A small serine on one of the target's helices sat at the centre of this site, ringed by side chains from the nanobody's framework and loops. The target was an MBL fold metallo-hydrolase from Bacillales, possibly just one domain of it, and the binder was a nanobody (VHH) of 117 residues. Everything said here about structures and binding comes from computed predictions, not from measurement.

The target sequence was: MPQLEFVQISRHIYKLTYKTVVGIPVKINTWYVLDGESVHIIDTGMKDYAHTQLNIAKSLGIPKSILLTHGHLDHINGAKYLRDNLNIPIYAHEVEAPFI

The starting nanobody was: QVQLVESGGGLVQAGDSLRLSCAASGRISSSDIFGWFRQAPGKERERVASIYDFIGITDYADSVKGRFTISRDNAKRTLYLQMNTLKPEDTAVYYCAAFTGDGRTYWGQGTQVTVSS

The predicted pose of the binder on its target:
């Protein structure tokens, strides 16, 4: 089962990290950036845990966008879950686009 | 499905304290997120406080940090907001909310808090 850490790292930025502690170690960092009432999601976890990101984003404010800084298939499926349930756009960083 | 009912609002003077309660019924999970929101006339609803049971943390809007405390009694299925050192700008309808594991959001009906100077 993954271990979750959720911490405010500055006045307008929260970090959500999850990692597996059994089997092959996997650590995924994601962020929420607050701009007034708006919430911008930076990177996503795997689809299996995307509902936690969804609920955290909604609890912080009004989700407006998703920015992907890297493009592994596992993260793309999590981002699609969030896009579909929040009805917000996904943006990808140009350097990472070939990996999406 | 979750149903939420707020209570404890009222008219108070600046500097007073109030404690809001939110009674929850229906299926509740430790992975659910609960929060308090407020809406003043002519303004958009804003977050006040959140509680994340699955990782044991609480969080607050800057405007209420140090004055408000969110808590929960899971055995009683009640969410609380202790509001100390109330200011006129805290005047609003206060809503509790549940963000459940299926991605749904449930809202209470709201309770009015009015702070006179």
């Amino acid at each position: 089962m993954p271990q979750l850490e959720f911490v405010q790292i500055s006045r307008h930025i929260y970090k959500l990290t999850y990692k597996t502690v059994v089997g092959i170690p996997v650590k995924i960092n994601t962020w929420y950036v607050l701009d007034g009432e708006s919430v911008h999601i930076i990177d996503t976890g795997m689809k299996d845990y995307a509902h936690t990101q969804l609920n955290i984003a909604k609890s912080l404010g009004i989700p407006k966008s998703i920015l992907l800084t890297h493009g592994h298939l596992d993260h793309i499926n999590g981002a699609k879950y969030l896009r579909d349930n929040l009805n917000i756009p996904i943006y990808a960083h140009e350097v990472e686009a070939p990996f999406i | 499905q979750v149903q939420l009912v707020e209570s404890g609002g009222g008219l108070v003077q600046a500097g007073d304290s109030l404690r809001l309660s939110c009674a929850a019924s229906g299926r509740i999970s430790s992975s659910d997120i609960f929060g308090w929101f407020r809406q003043a006339p002519g303004k958009e609803r804003e977050r006040v406080a959140s509680i994340y049971d699955f990782i044991g943390i609480t969080d607050y809007a800057d405007s209420v940090k140090g004055r408000f405390t969110i808590s929960r009694d899971n055995a009683k299925r009640t969410l609380y907001l202790q509001m100390n050192t109330l200011k006129p700008e805290d005047t609003a309808v206060y809503y509790c909310a549940a963000f459940t594991g299926d991605g749904r959001t449930y809202w209470g009906q709201g309770t009015q808090v009015t702070v006179s100077s």

Numbering runs sequentially along each chain, with no antibody scheme. The serine was target S59, on a helical stretch that also presented H51, T52, L54, N55, I56, K58 and L60. Beside it lay strands carrying L4, F6 and Y14. The nanobody's CDR2 covered these strands and the adjoining edge of the helix, while CDR1 and CDR3 met the helix around N55. Each candidate was made from the best design so far, the current lead, and compared with it.

The first candidate, G103->A in CDR3, was a better predicted binder than the start. The glycine had made a backbone hydrogen bond to target K58. Alanine kept that bond and set its methyl group against target L54, probably burying a little more nonpolar surface without disturbing the loop. This became the current lead.

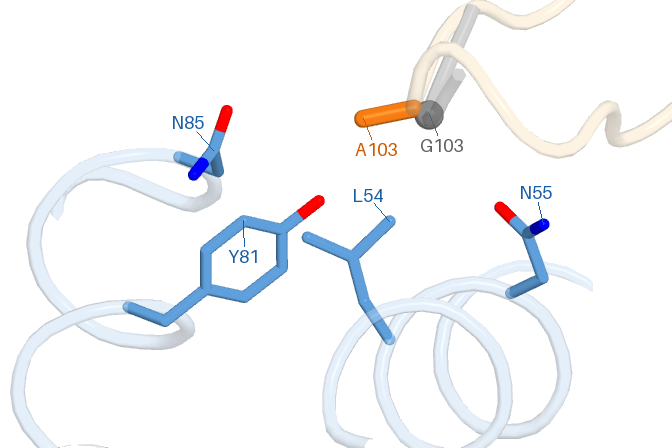
G103->A is shown near target L54, N55, Y81 and N85, with the old side chain gray, the new one orange and target residues blue, as in all the close-ups. Dashes in these pictures mark polar contacts in a single prediction; the discussion ignores those that don't recur across predictions.

At the same position, A103->Q ranked lower. Glutamine still touched target L54 and reached on to Y81, but the backbone hydrogen bond to K58 disappeared. The extra reach apparently did not make up for that bond, and alanine stayed.

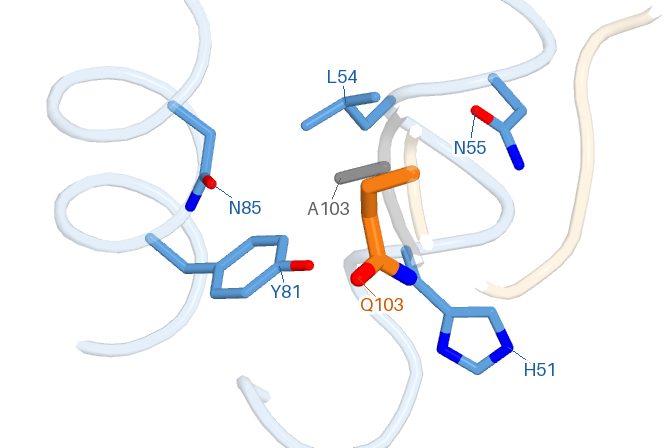
A103->Q is shown with target H51, L54, N55, Y81 and N85.

Pairing D59->E in CDR2 with F99->L in CDR3 was predicted to be very harmful, and no reliable complex emerged. Binder D59 had rested against target Y14 and hydrogen-bonded to it, while F99 had lain across target N55, K58 and S59. A longer acid might misplace the bond, and leucine offers less surface than a flat ring, but the effects could not be separated.

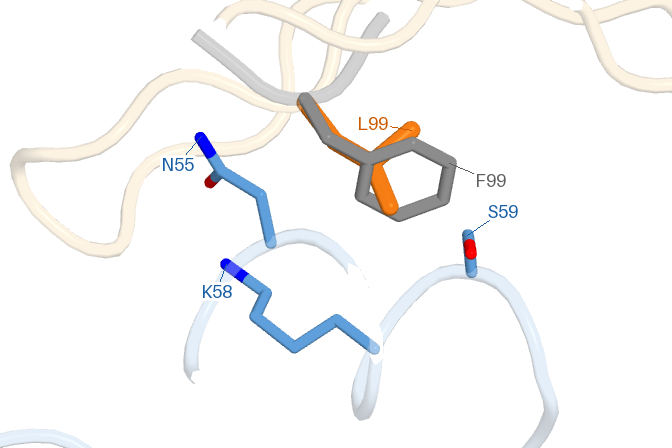
F99->L is shown against target N55, K58 and S59.

F54->L with I57->G, both in CDR2, gave a much poorer predicted binder that had no trustworthy placement on the target. Binder F54 had covered target L4 and T52, and I57 had leaned on target F6. Both changes took nonpolar bulk away from a largely hydrophobic patch, and glycine may also have loosened the loop. Either could have been responsible.

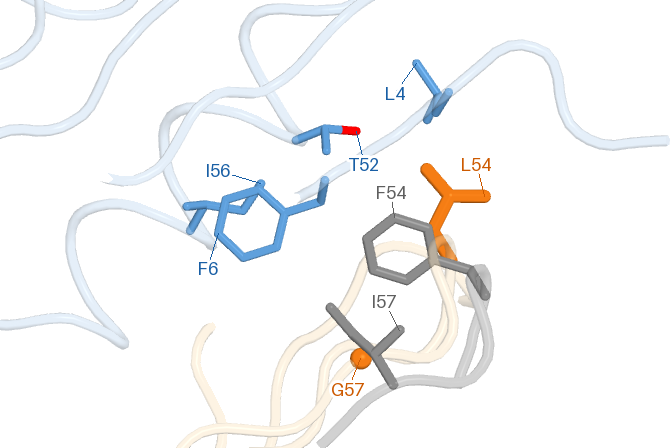
F54->L and I57->G are shown beside target L4, F6, T52 and I56.

T105->D in CDR3 was predicted to be harmless, ranking about level with the current lead. The threonine's hydrogen bond to target K58 gave way to a salt bridge and close contact with that lysine, while binder A103 lost touch with target L54. The charges were complementary, but the gain and the loss may have cancelled. The change was not kept at this point.

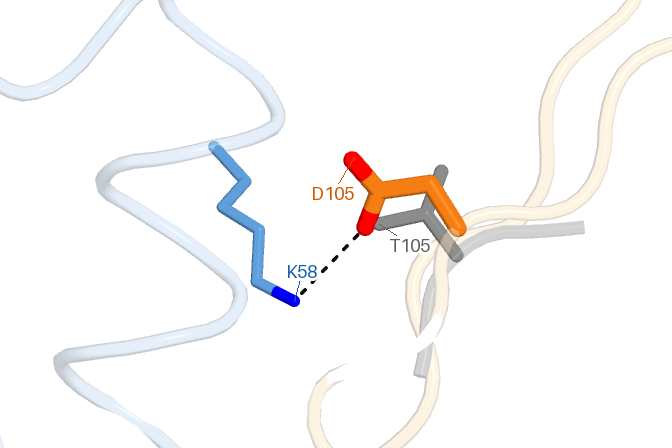
T105->D is shown with target K58.

Enlarging a CDR2 ring with Y52->W was predicted to weaken binding greatly. The tyrosine had sat against target F6 and hydrogen-bonded to S59, joining strand and helix through a single side chain. Tryptophan is wider and lacks that hydroxyl, so it probably could not do both jobs, and the model found no convincing way to dock it.

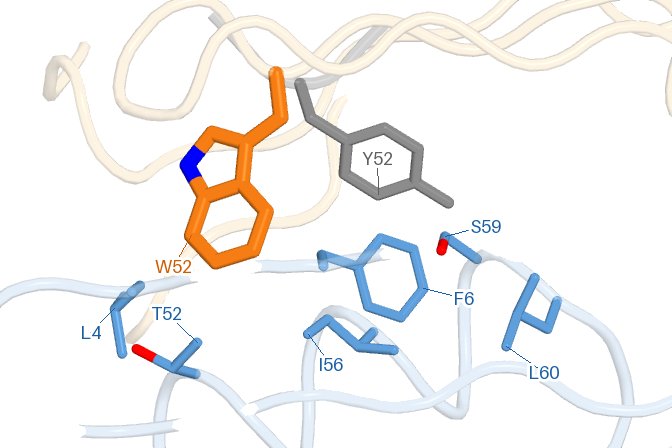
Y52->W is shown among target L4, F6, T52, I56, S59 and L60.

Nearby in CDR2, S50->W ranked far lower. In the current lead this serine only grazed target S59, yet with tryptophan the complex could no longer be modelled with confidence. A light contact need not mean spare room, and a large ring so near the centre of the interface probably crowded the helix.

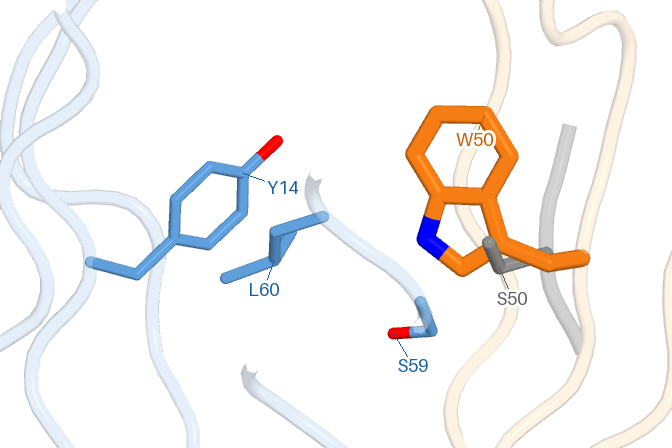
S50->W is shown near target Y14, S59 and L60.

The CDR1 change I33->L was predicted to be very harmful, leaving no dependable binding mode. Isoleucine had fitted against target N55 and I56. Leucine has the same size and a similar hydrophobicity but branches one carbon farther out, which suggests that the exact shape mattered here.

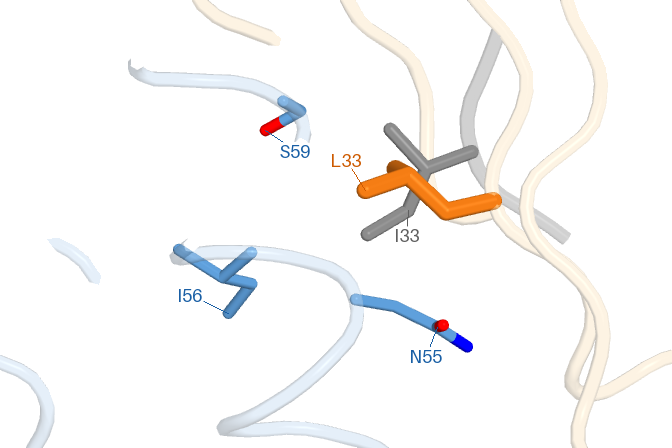
I33->L is shown with target N55, I56 and S59.

With G101->R in CDR3, the nanobody became a better predicted binder. Glycine had only brushed target H51 and N55, whereas arginine was long enough to hydrogen-bond to H51. Binder F99 also gained a backbone hydrogen bond to N55, so the loop may have settled more closely onto the helix. The current lead now carried R101 and A103.

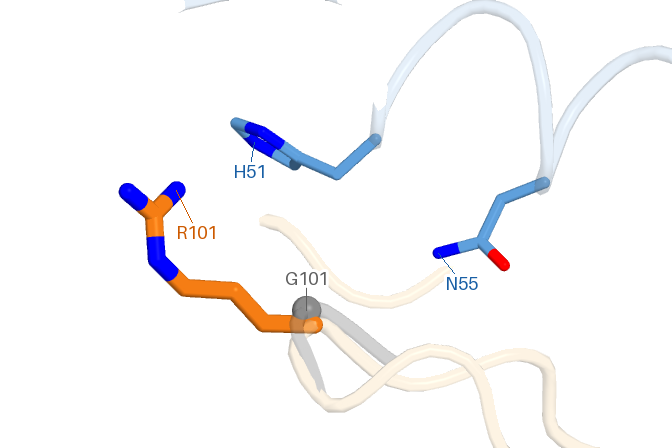
G101->R is shown beside target H51 and N55.

A candidate combining I33->L and R101->L ranked far below this new lead and had no credible docked arrangement. Leucine at 101 could not make the arginine's hydrogen bond to target H51, and leucine at 33 again altered the side chain facing N55 and I56. Since I33->L had been so damaging alone, the pair said little about position 101.

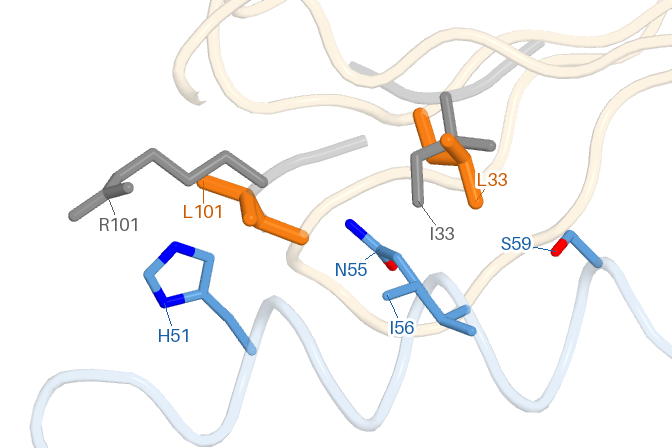
I33->L and R101->L are shown with target H51, N55, I56 and S59.

F54->Y in CDR2 was predicted to weaken binding severely. The phenylalanine had lain on target L4 and T52, and adding just a hydroxyl left the complex unresolved. That group may have run out of room, or been buried without a partner.

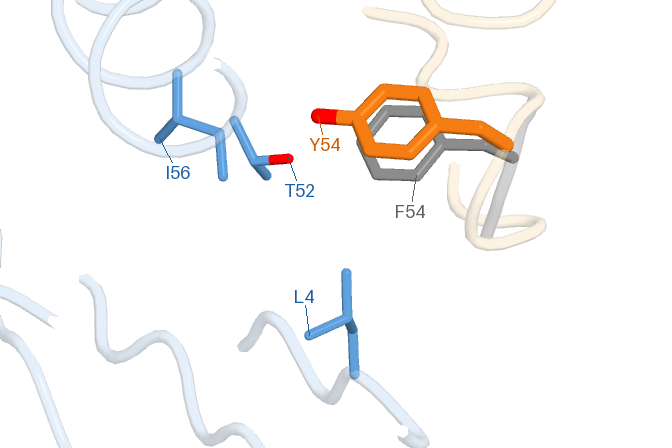
F54->Y is shown near target L4, T52 and I56.

In CDR3, T100->V produced a far poorer predicted binder, with no well-defined complex. Threonine had bonded to target N55 through its backbone, which the similarly shaped valine could in principle also do, so the contacts did not explain the result. The hydroxyl may have helped hold the loop's shape.

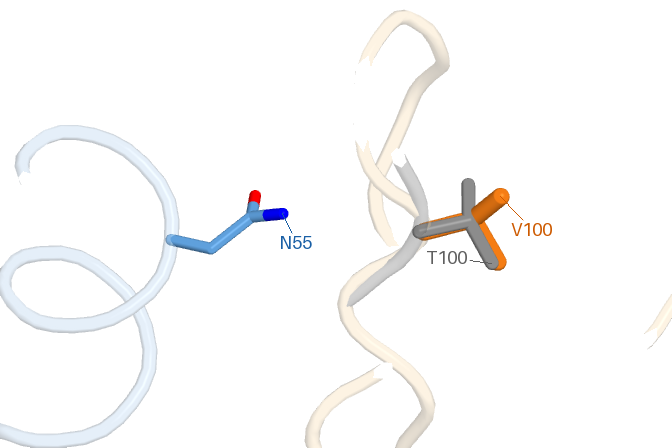
T100->V is shown with target N55, the variant laid onto the earlier design's pose.

Its neighbour was changed next, and F99->D was predicted to be very harmful. Phenylalanine had spread over target N55, K58 and S59 and made a backbone hydrogen bond to N55. An aspartate might seem a natural partner for K58, but no firm placement was found. Removing the broad ring and putting a charge in its place probably cost too much.

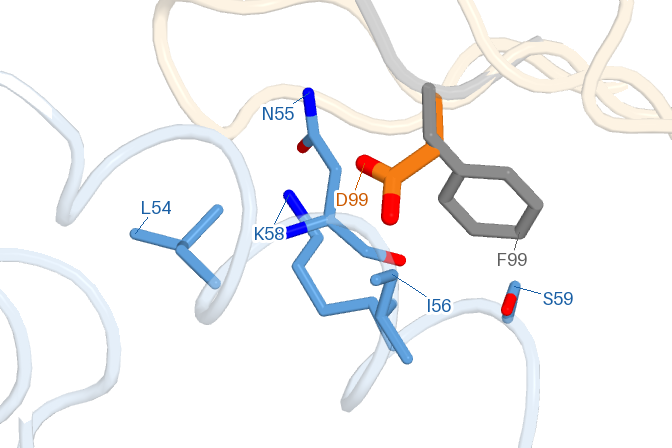
F99->D, laid onto the earlier design's pose, is shown with target L54, N55, I56, K58 and S59.

Y52->F in CDR2 together with A103->I in CDR3 ranked much lower, and the model could not seat the nanobody reliably. Tyrosine had touched target F6, I56 and S59, and phenylalanine lacked the hydroxyl for its bond to S59. Isoleucine put a branched side chain where alanine had met L54 and bonded through its backbone to K58. The missing hydroxyl would fit the earlier tryptophan result, but neither change was tested alone.

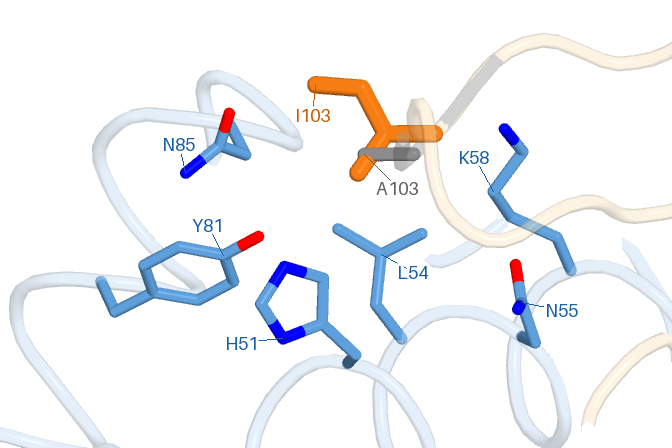
A103->I is shown among target H51, L54, N55, K58, Y81 and N85.

Another pair, I33->M in CDR1 and F54->I in CDR2, was predicted to weaken binding greatly and gave no dependable structure for the complex. A flexible, unbranched chain replaced the isoleucine against target N55 and I56, and a smaller aliphatic group replaced the ring on L4 and T52. Both stayed nonpolar, hinting again at a need for shape, though the blame could not be divided.

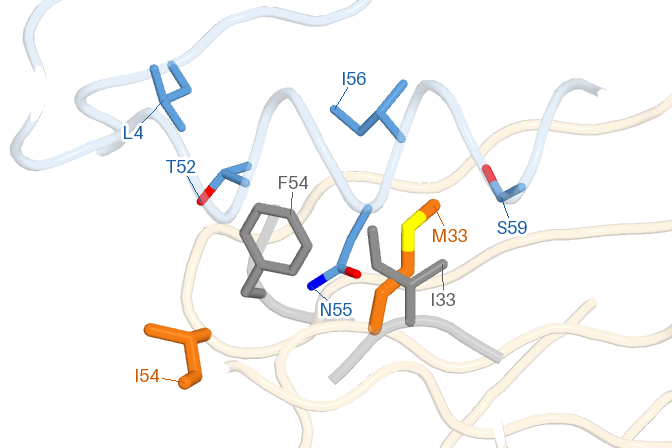
I33->M and F54->I are shown with target L4, T52, N55, I56 and S59.

A103->L was predicted to be harmless but no better. Leucine kept the contact with target L54 and, unlike glutamine, the backbone bond to K58, and it added contacts with H51, Y81 and N85. Meanwhile binder F99 lost its backbone bond to N55, which may have offset the wider coverage. Alanine was retained.

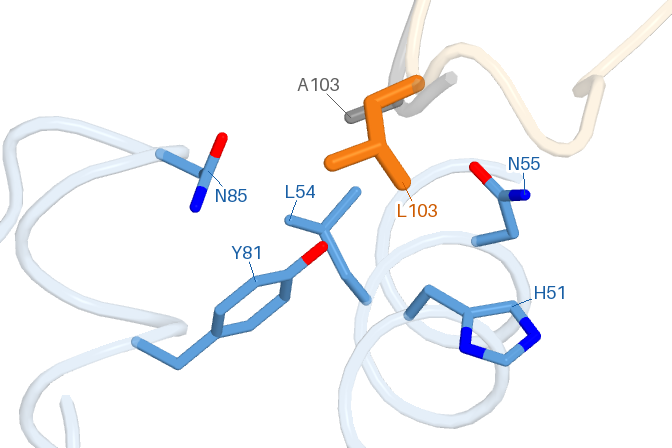
A103->L is shown with target H51, L54, N55, Y81 and N85.

Back in CDR1, I33->F made a much poorer predicted binder whose position on the target was uncertain. A ring was presumably too bulky for the spot that isoleucine had filled against target N55 and I56. Taken with the leucine result, this pointed to a snug, shape-specific fit.

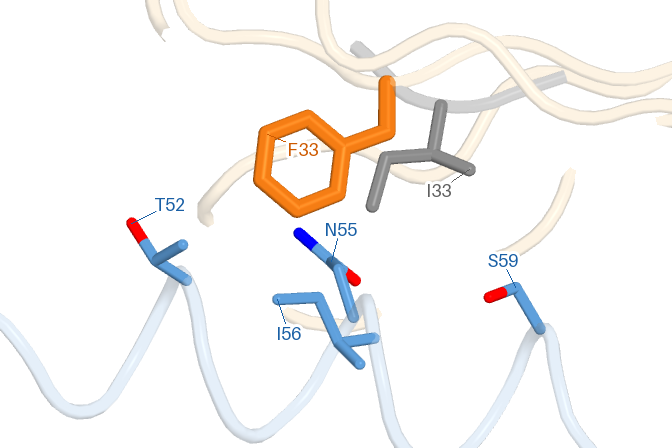
I33->F is shown beside target T52, N55, I56 and S59.

F99->S in CDR3 ranked far lower, without a convincing complex. Serine was too small to cover target N55, K58 and S59 as phenylalanine had. Because it is neutral, the result suggested that losing the ring was damaging even without the charge that aspartate had brought.

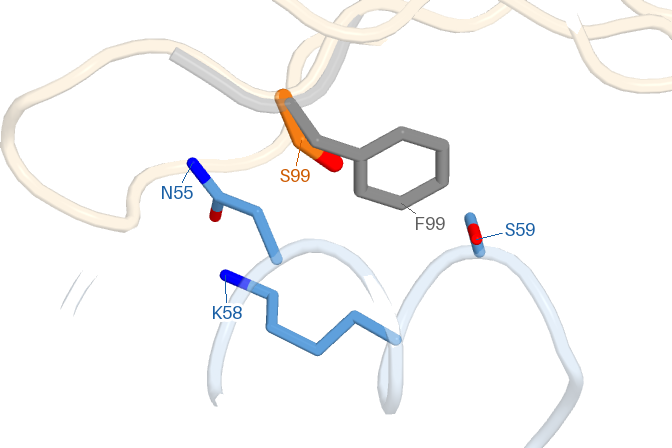
F99->S is shown with target N55, K58 and S59, the variant laid onto the earlier design's pose.

S31->D in CDR1, combined with T105->D in CDR3, was predicted to strengthen binding. Binder S31 had made no lasting contact, whereas aspartate hydrogen-bonded to target H51. D105 again exchanged threonine's hydrogen bond to K58 for a salt bridge and close contact, and binder A103 traded its contact with target L54 for one with N85. The earlier neutral result for T105->D makes D31 the likelier source of the gain, but that test lacked R101 and S31->D was never tried alone. Both changes were kept.

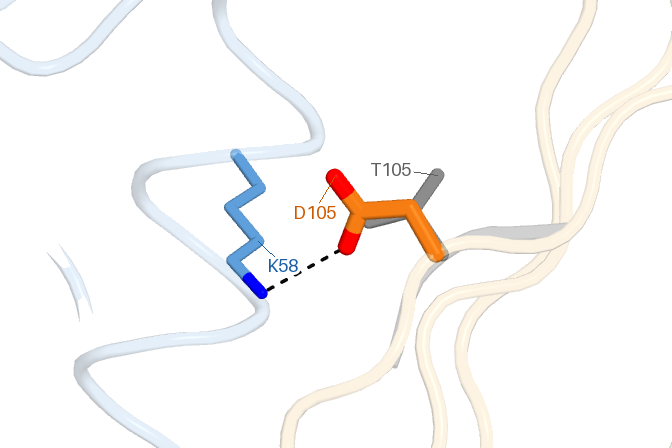
T105->D is shown next to target K58.

That candidate was the best design overall. It carried S31->D, G101->R, G103->A and T105->D, ranked far higher than the start, and had a confidently predicted interface.

Its sequence was: QVQLVESGGGLVQAGDSLRLSCAASGRISSDDIFGWFRQAPGKERERVASIYDFIGITDYADSVKGRFTISRDNAKRTLYLQMNTLKPEDTAVYYCAAFTRDARDYWGQGTQVTVSS

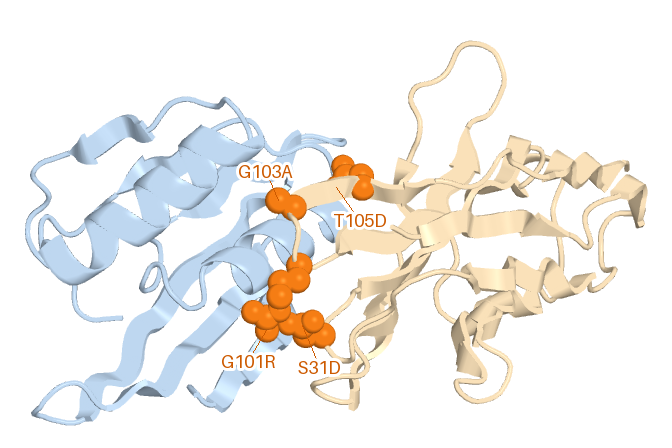
The whole final complex is shown with the target pale blue, the binder pale orange and the side chains that differ from the start as orange spheres.

For this target, the predictions favored keeping a closely fitted core. That meant isoleucine at binder position 33 against target N55 and I56, a small residue at 50, and tyrosine at 52 to lie on F6 and bond to S59. It also meant phenylalanine at 54 over L4 and T52, phenylalanine at 99 across the helix, and threonine at 100. Binder I55 and I57 on the hydrophobic strands, D59 at target Y14 and D62 paired with target R11 also persisted, as did framework F37 and R47 against the helix, though none was tested alone.

The predicted gains came around that core, where glycines and a serine had left target surface unused. The models favored hydrogen-bonding side chains at binder 31 and 101 for target H51, here aspartate and arginine, and a nonpolar residue at 103 that preserved the backbone bond to K58, with alanine sufficient. An acid at 105 suited K58 but brought no gain alone. They disfavored adding bulk at 33, 50 or 52, putting a small polar residue at 99, and buying extra contacts at the cost of backbone hydrogen bonds. Even seemingly conservative swaps in the core, such as leucine for isoleucine or tyrosine for phenylalanine, were predicted to be very harmful.